Designing an antibody Fv against a DUF2442 domain-containing protein

The surface covered by this antibody lay on a DUF2442 domain-containing protein, where two strands and their connecting turn sat beside the end of a helix. It offered aliphatic side chains, exposed backbone and a few charges.

Target sequence: MDHAPILVHRIAPTGGRRVVIRIRGVDTVLGVAFSDQDLIEFLRRLDVPGPEDLVLGDSEVIAWQGGKPHVYEERDDV

Starting Fv: VH: QVQLVQSGAEVKETGESLNISCKVSGNSVTDYWFSWVRQMPGNGLEWMGRINPEDSETNYRPSFQGHVTISADKSTSTAYLQWRSLKASDTAMYYCARGNAASDPSSPGSSLFEIWGQGTMVTVSS VL: EIVMTQSPLTLPVTPGAPASISCRSSQSVIFDIGLKLLDWYLQKPGQSPQLLIYLNKIRDSGVPDRFSGSGSGTDFTLKISRVEAEDVGVYYCMQSYDGDDFGQGTRLEIK

Here is the predicted structure of the unmutated complex.
Amino acid sequence: MDHAPILVHRIAPTGGRRVVIRIRGVDTVLGVAFSDQDLIEFLRRLDVPGPEDLVLGDSEVIAWQGGKPHVYEERDDV
Amino acid sequence: QVQLVQSGAEVKETGESLNISCKVSGNSVTDYWFSWVRQMPGNGLEWMGRINPEDSETNYRPSFQGHVTISADKSTSTAYLQWRSLKASDTAMYYCARGNAASDPSSPGSSLFEIWGQGTMVTVSS
Amino acid sequence: EIVMTQSPLTLPVTPGAPASISCRSSQSVIFDIGLKLLDWYLQKPGQSPQLLIYLNKIRDSGVPDRFSGSGSGTDFTLKISRVEAEDVGVYYCMQSYDGDDFGQGTRLEIK
């Protein structure tokens, strides 16, 4: 999908990732997610079908910007 | 804060022309669409049309096409609603409302109206 | 053009009681991955309209959580769990899927 409607921004310095819905070029902030469950809940609140499958199945409708999918905080490397 | 300030109330006669305005205060770095919404006395809200002030792209509800003209002046951040010849049925409250900014210039903006003007009452007597 | 039909047109409510306002669209307003392009506005007496809920579910800033939206497809409902005096006014649904169309309004009254 060339235009993903769900945008997950880079990990914020305070942790978490801003979640944005893009509709016809207009961005609406849904909130800040600190986990996959938070992201799933944002989508569930909007009654989006299959939010678990979209998030956990790495659907193309979600664009992860600036960080790895499913990572919501900076971590020490081991 | 962003505010929409509309021109003052108008008392006109049938057949006269009229131009009412809606000025945006506060700056924005993104494009916004302005809509005009009519509310006839004792009636509900009716979307009339919208304009993107950047390129003057305009969309009208078909029932208003040709009866009113929507225009804008981007240098003053002002939208206009104009009649060449008023009818008694044009008596109404007129609101301007601003939709959310579009991030893609090729796409129309959202019609999510978070910001509304205070209204302009237009009274047309025969 | 999508016809938006609200019911009831007038809704008298005892303070503290729940209220429900129905909005039906002449065609589906579901966009993309299931986003519902259905919004709710309140016009309090003597005031400009104000946004309450957008995308059927998101309350605008400052809107109390006693307001909620539900529904899908062509049938939507605004619910107020416990009506307060400040809730008096006319409620409008609006679709933004194809053009912009308001419902005819529902006047909420305290009886």

Every structure and outcome here was computed, and none was measured. Numbering is sequential along each chain, with no antibody scheme applied. Binder residues are marked heavy or light, and unmarked residues belong to the target.

At the start, the first light-chain loop lay against P5, I6, I23, V48 and V61, the second met L46 and D47, and the third hydrogen-bonded to R24. The third heavy-chain loop reached G25 and V26. Each step made substitutions in the incumbent, the best design up to that point.

1. Light D32R replaced an aspartate that only grazed P5. Once it was made, the binder was predicted to grip the target more tightly than the starting design, and it became the incumbent. The arginine rested against P5 and hydrogen-bonded to the backbone of target residue H3, so its longer reach probably helped.

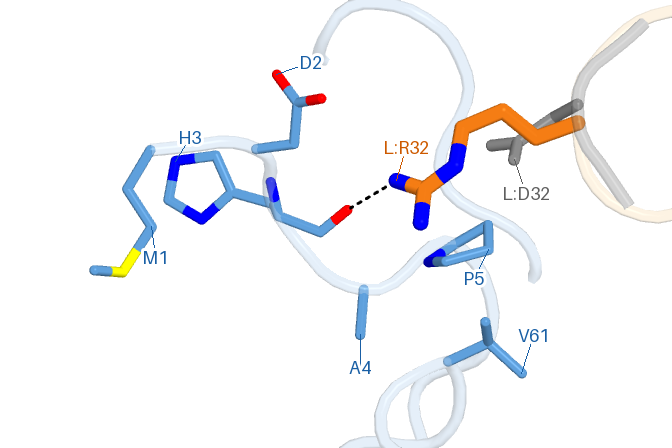
Light D32R near target H3, P5 and V61, with the old side chain gray, the new one orange and target residues blue. These views use one predicted model apiece and draw its polar contacts as dashes; the discussion ignores those that don't recur across predictions.

2. Light F31Y + light L37V changed two residues that leaned on I23. The variant's computed binding was judged better, and both substitutions were carried forward. Each new residue still met I23, while light Y97 gained packing and a further hydrogen bond with R24. The loops may have settled more snugly, though neither substitution could be credited alone.

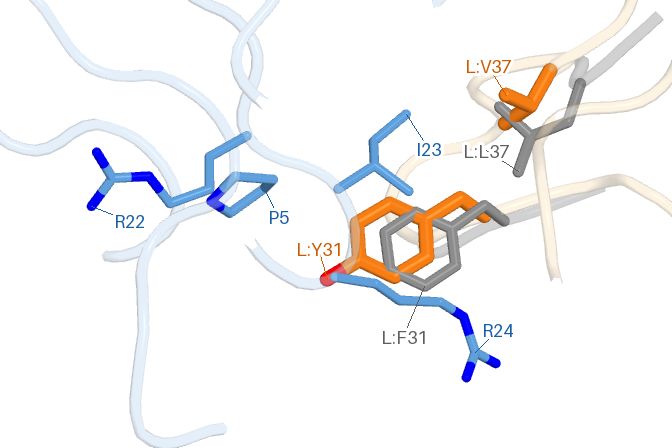
Light F31Y + light L37V beside target P5, R22, I23 and R24.

3. Light L55Y put an aromatic ring in place of a leucine lying against L46. It weakened predicted binding and was dropped. The tyrosine met I21, I23, T28 and L46 and hydrogen-bonded to T28, but the binder moved and light Y97 lost a hydrogen bond to R24. Accommodating the ring apparently cost more than its contacts returned.

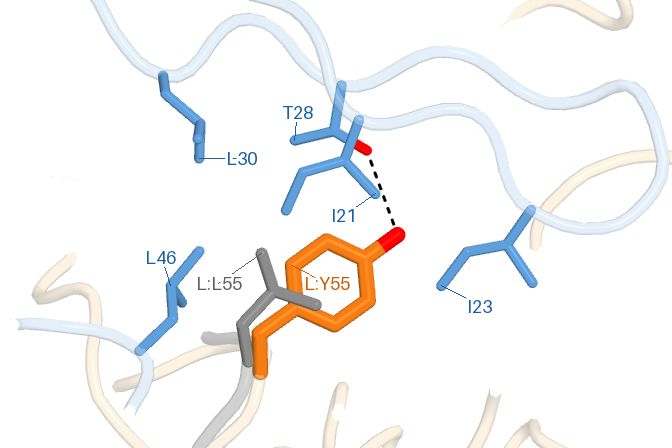
Light L55Y among target I21, I23, T28 and L46.

4. Light G34L added a side chain where glycine had brushed L46. With this change, the modelled grip was far looser than the incumbent's. The leucine reached P49 and V61, while light I33 lost its hold on I6, V48 and V61. The newcomer seemed to have crowded its neighbour out of a hydrophobic patch.

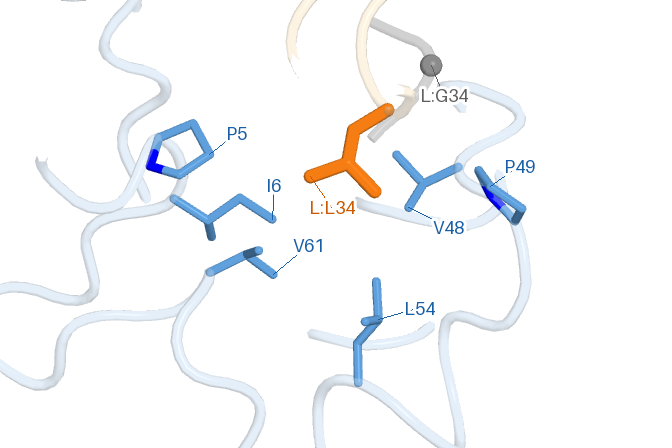
Light G34L near target I6, V48, P49 and V61.

5. Heavy S110N enlarged a serine in faint contact with T28 and V29. Predicted binding was judged equivalent, so the incumbent stayed. The asparagine skimmed V26 and D27 instead, apparently trading one marginal position for another.

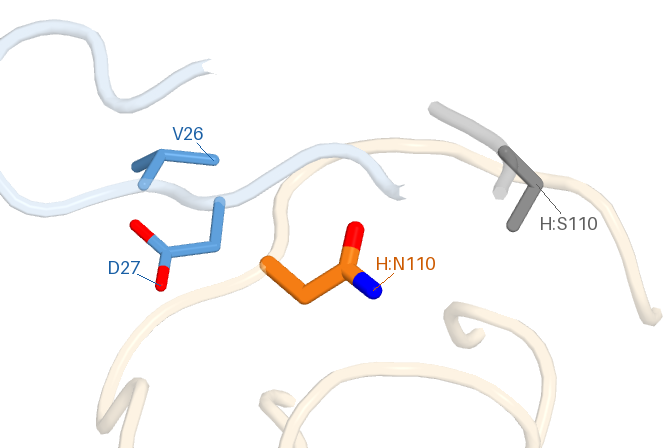
Heavy S110N near target V26 and D27, with the old binder superimposed on the new pose.

6. Heavy R50Q removed a charge that scarcely reached V26. It had no appreciable effect on computed binding and was not kept. The glutamine made no lasting contact, and the result suggested that the arginine had contributed little.

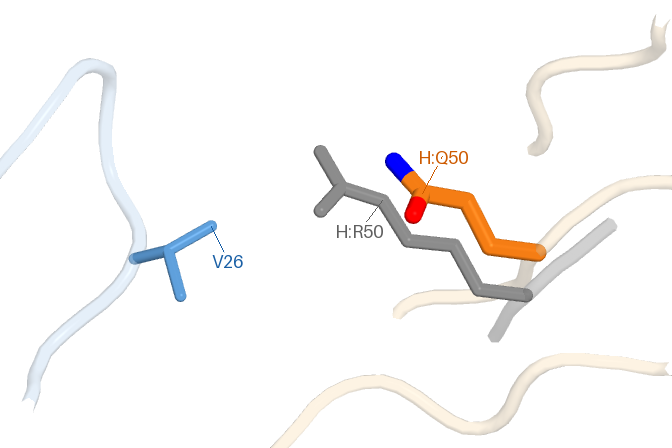
Heavy R50Q with target V26.

7. Heavy P105S + heavy P108D + heavy G109R altered the third heavy loop. The first proline had grazed R18, G31 and V32, the second V29, L30 and G31, and the glycine had shared a backbone hydrogen bond with V29. The resulting binder was expected to grip about as tightly as the incumbent, which remained. The serine brushed R18, the aspartate found no regular partner, and the arginine skimmed V26 and D27 without the V29 bond. New contact between light L35 and I23 may have offset that loss.

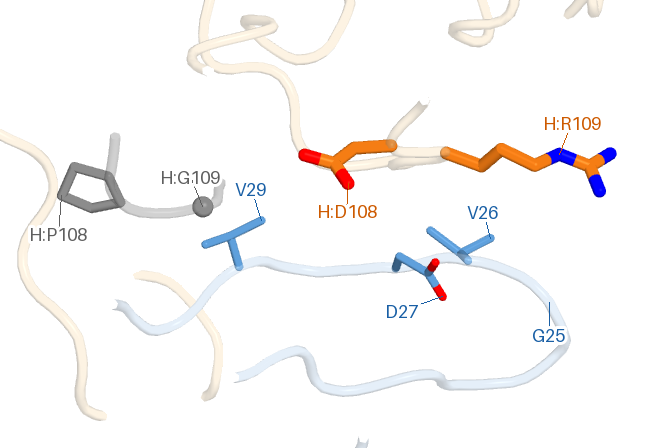
Heavy P108D + heavy G109R near target V26, D27 and V29, with the old binder superimposed on the new pose.

8. Heavy W33T + light L35D + light L55W replaced a tryptophan at the edge of G25 and V26 and leucines resting on I21 and L46, respectively. Computed binding was judged far worse. The variant could not be placed reliably on the target, so its contacts were unknown. A charge or a bulky ring against aliphatic surface was a plausible cause, but no substitution was isolated.

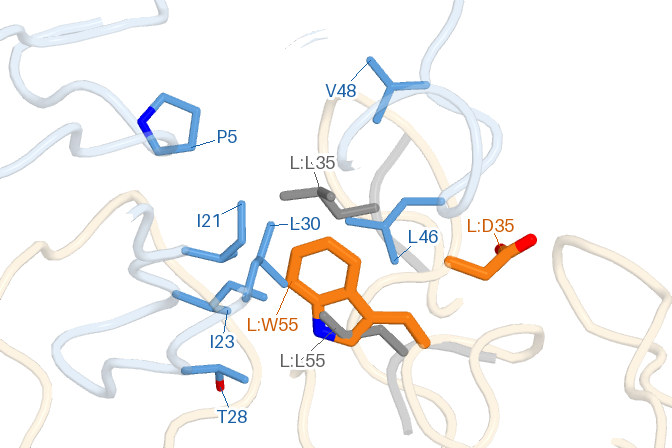
Light L35D + light L55W near target I21, I23 and L46, with the variant superimposed on the earlier pose.

9. Light L55P + light D98E changed the leucine on L46 and an aspartate just within reach of R24. The pair greatly weakened predicted binding, and no trustworthy arrangement of the complex emerged. Proline might have distorted the second light loop, although there were no contacts to confirm this or to clear the glutamate.

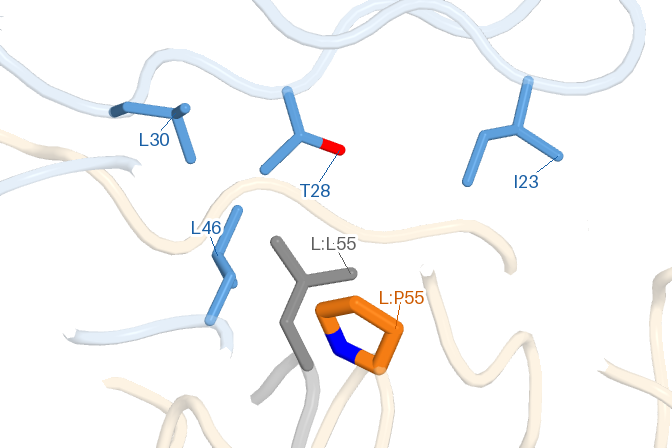
Light L55P with target I23, T28, L30 and L46.

10. Heavy S110N + light K57D replaced the serine skirting T28 and V29 and a lysine that lay along R45 and L46 and formed a salt bridge with D47. Once both were made, the modelled grip was far looser. The binder shifted, the asparagine met I23 and V26, and the aspartate only brushed R45. Since heavy S110N alone had been neutral, the likely cause was the charge reversal, which removed the salt bridge and could repel D47.

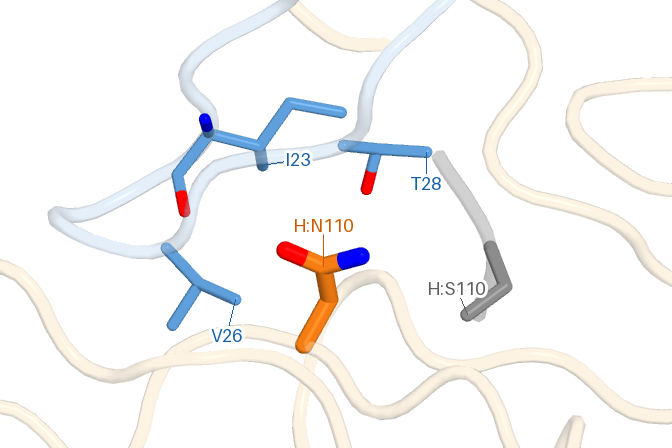
Heavy S110N near target I23, V26 and T28, with the old binder superimposed on the new pose.

11. Heavy P105A + heavy S111E + light L55Y changed a proline grazing R18, G31 and V32, a serine grazing T28, and the leucine on L46. Predicted binding was judged worse. Neither new heavy residue held a contact. The tyrosine repeated its interactions from step 3, again with a displaced binder and less contact at R24, so it may have accounted for the decline.

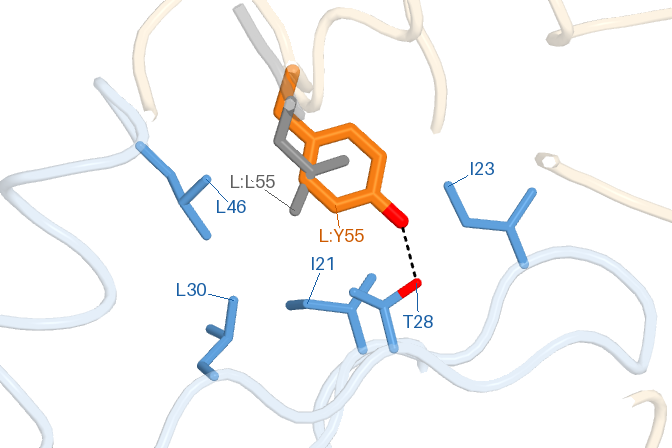
Light L55Y beside target I21, I23, T28 and L46.

12. Heavy D104N + light G34D + light L35I replaced an aspartate just touching R18, the glycine near L46 and the leucine on I21. The set left computed binding essentially unchanged and was not adopted. The binder shifted, with the asparagine free of the target, the new aspartate against P49 and the isoleucine still on I21. Light position 34 could evidently accept a side chain, at least in this company.

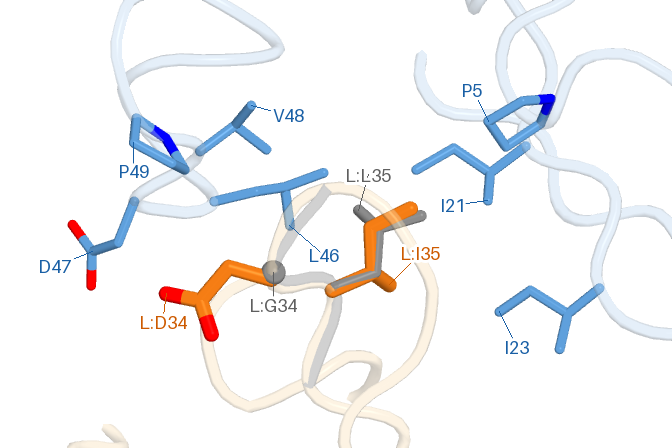
Light G34D + light L35I near target I21, L46 and P49.

13. Heavy A102Y + heavy D104Y + light L55H replaced an alanine whose backbone hydrogen-bonded to R18, the aspartate beside R18 and the leucine on L46. With these in place, the binder was predicted to grip far more loosely. It moved, leaving the tyrosines only glancing contacts around R22 and D27, while the histidine left L46 for I21, I23 and T28. Losing the hold on R18, on L46 or on both may have been responsible.

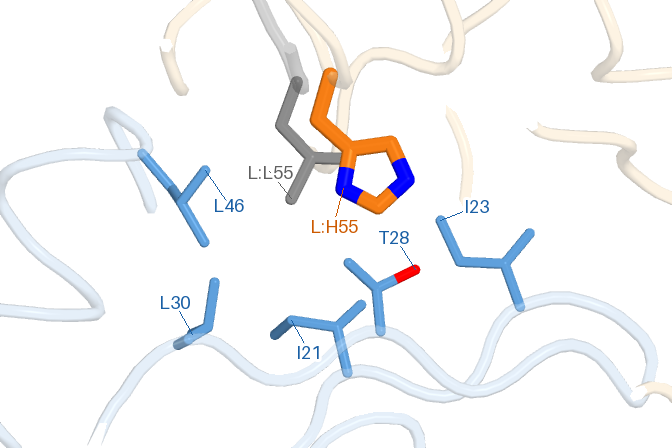
Light L55H among target I21, I23, T28 and L46.

14. Light I33V trimmed the isoleucine seated on I6, V48 and V61. Modelled binding was judged equivalent, and the isoleucine stayed. Valine kept V48 and V61 and exchanged I6 for P5, though light Y97 lost a hydrogen bond to R24. A slightly smaller branched side chain seemed sufficient for this patch.

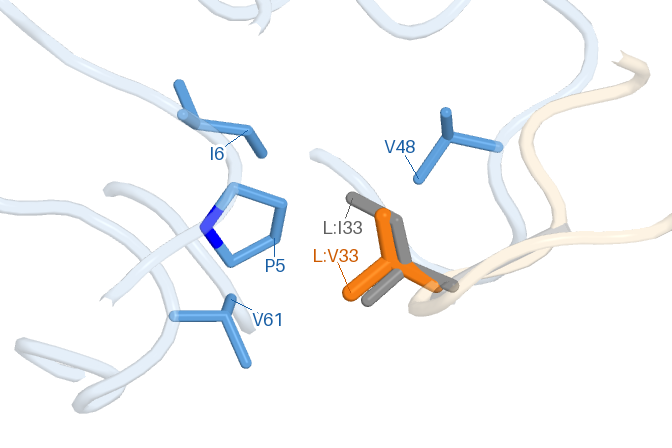
Light I33V with target P5, I6, V48 and V61.

15. Light L55T + light D98G shortened the leucine on L46 and the aspartate bordering R24. Together they sharply weakened predicted binding. The threonine met I23 instead of L46, and the glycine held no contact. In the repositioned binder, light V37 slid from I23 to R24 and light Y97 lost its hydrogen bonds to R24. The light chain appeared to have slipped out of register, with either substitution a possible contributor.

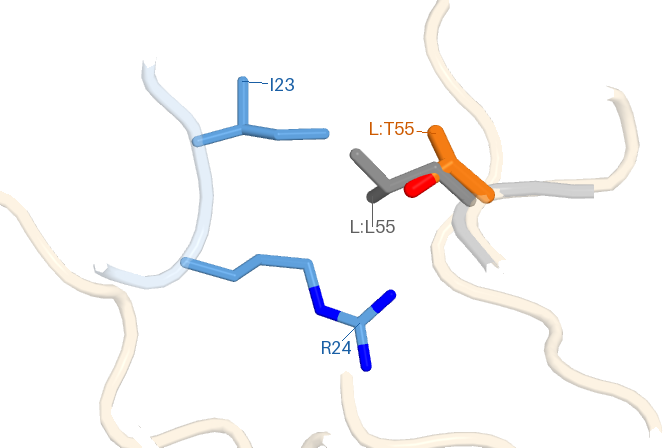
Light L55T near target I23 and R24, with the old binder superimposed on the new pose.

16. Heavy N100P + heavy S103D + heavy S110G changed two residues with no consistent contact in the incumbent and the serine skirting T28 and V29. Once they were made, the predicted grip was tighter, and this variant became the incumbent. The proline lay against V29, the aspartate grazed H9, and the glycine formed a backbone-to-backbone hydrogen bond with V29. Heavy A102 settled onto V20 and D27 and heavy W33 bonded to the G25 backbone, although light Y97 gave up some contact with R24. Proline restricts a backbone and glycine frees it, so the set may have reshaped the loop to fit the strand.

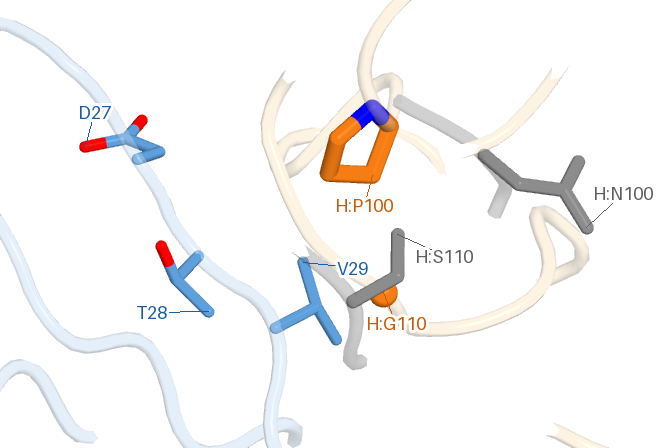
Heavy N100P + heavy S110G along target D27, T28 and V29.

17. Heavy V29F + heavy A102K + light D100Y changed two residues without regular target contact and the alanine, which sat on V20 and D27 and hydrogen-bonded through its backbone to H9. Computed binding was judged worse. None of the new residues engaged the target steadily, and heavy P100 and heavy G110 lost their hold on target V29. Lysine was perhaps too long for the alanine's niche, though it was not tested alone.

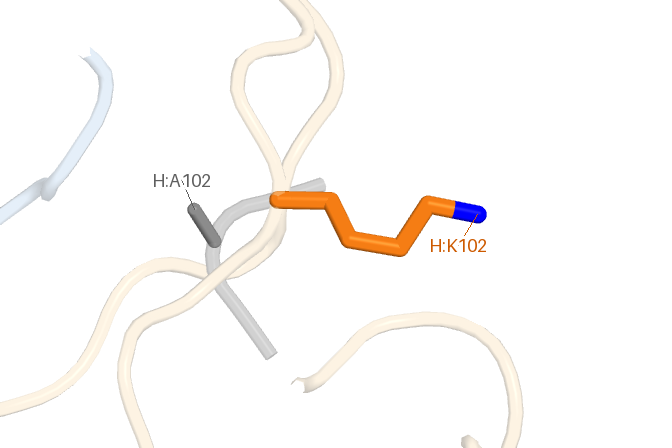
Heavy A102K, with the old binder superimposed on the new pose and no target residue close enough to draw.

18. Heavy G99S replaced a glycine that had no persistent contact with the target. It weakened predicted binding and was discarded. The serine had none either, but heavy A102 came away from V20 and D27. The effect was probably indirect, passed along from the base of the loop.

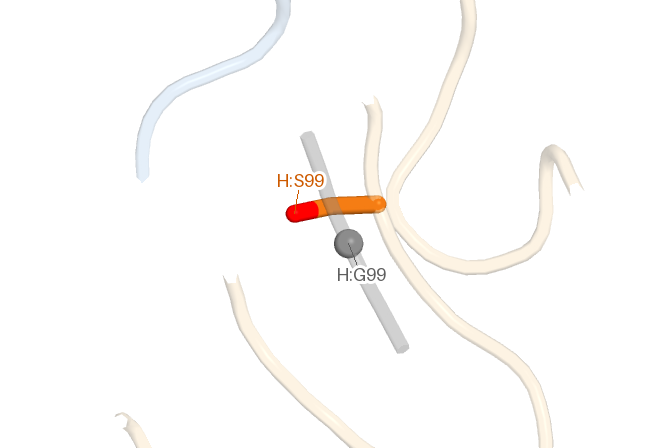
Heavy G99S, with no target residue close enough to draw.

The best design came from step 16 and carried light F31Y + light D32R + light L37V + heavy N100P + heavy S103D + heavy S110G. Its predicted binding was far better than that of the start, and its interface was modelled with confidence.

Final Fv: VH: QVQLVQSGAEVKETGESLNISCKVSGNSVTDYWFSWVRQMPGNGLEWMGRINPEDSETNYRPSFQGHVTISADKSTSTAYLQWRSLKASDTAMYYCARGPAADDPSSPGGSLFEIWGQGTMVTVSS VL: EIVMTQSPLTLPVTPGAPASISCRSSQSVIYRIGLKVLDWYLQKPGQSPQLLIYLNKIRDSGVPDRFSGSGSGTDFTLKISRVEAEDVGVYYCMQSYDGDDFGQGTRLEIK

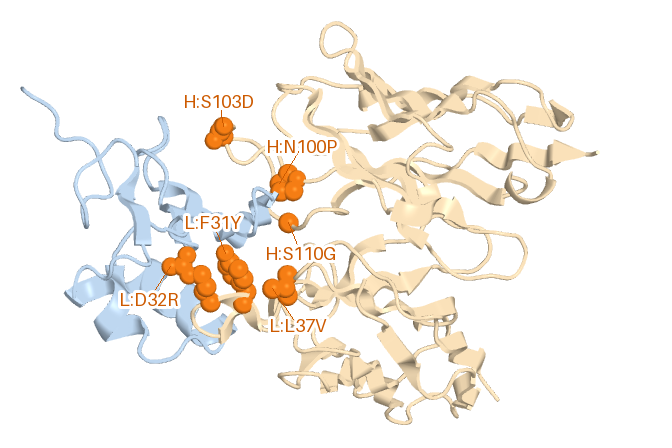
The whole final complex, with the target pale blue, the binder pale orange and side chains that differ from the start as orange spheres.

On the light chain, the predictions favored aliphatic side chains of moderate size against the hydrophobic surface: isoleucine or valine at light 33 on V48 and V61, leucine or probably isoleucine at light 35 on I21, and leucine at light 55 on L46. Light Y31 and light V37 were favored as a pair around I23. Long, positively charged side chains suited the edges, with light R32 reaching the target backbone at H3 and light K57 pairing with D47.

On the heavy chain, they favored a third loop that lay close to the strands and offered backbone hydrogen bonds to H9, R18 and V29. That arrangement came with heavy P100, heavy D103 and heavy G110 as a set, supported by glycine at heavy 99 and probably a small residue at heavy 102.

The predictions argued against leucine at light 34, a negative charge at light 57, and replacing light L55. Every variant that changed light L55 fared worse, although only tyrosine was tested alone. Extra contacts at one side chain were a poor guide when they came at the expense of neighbours already well placed.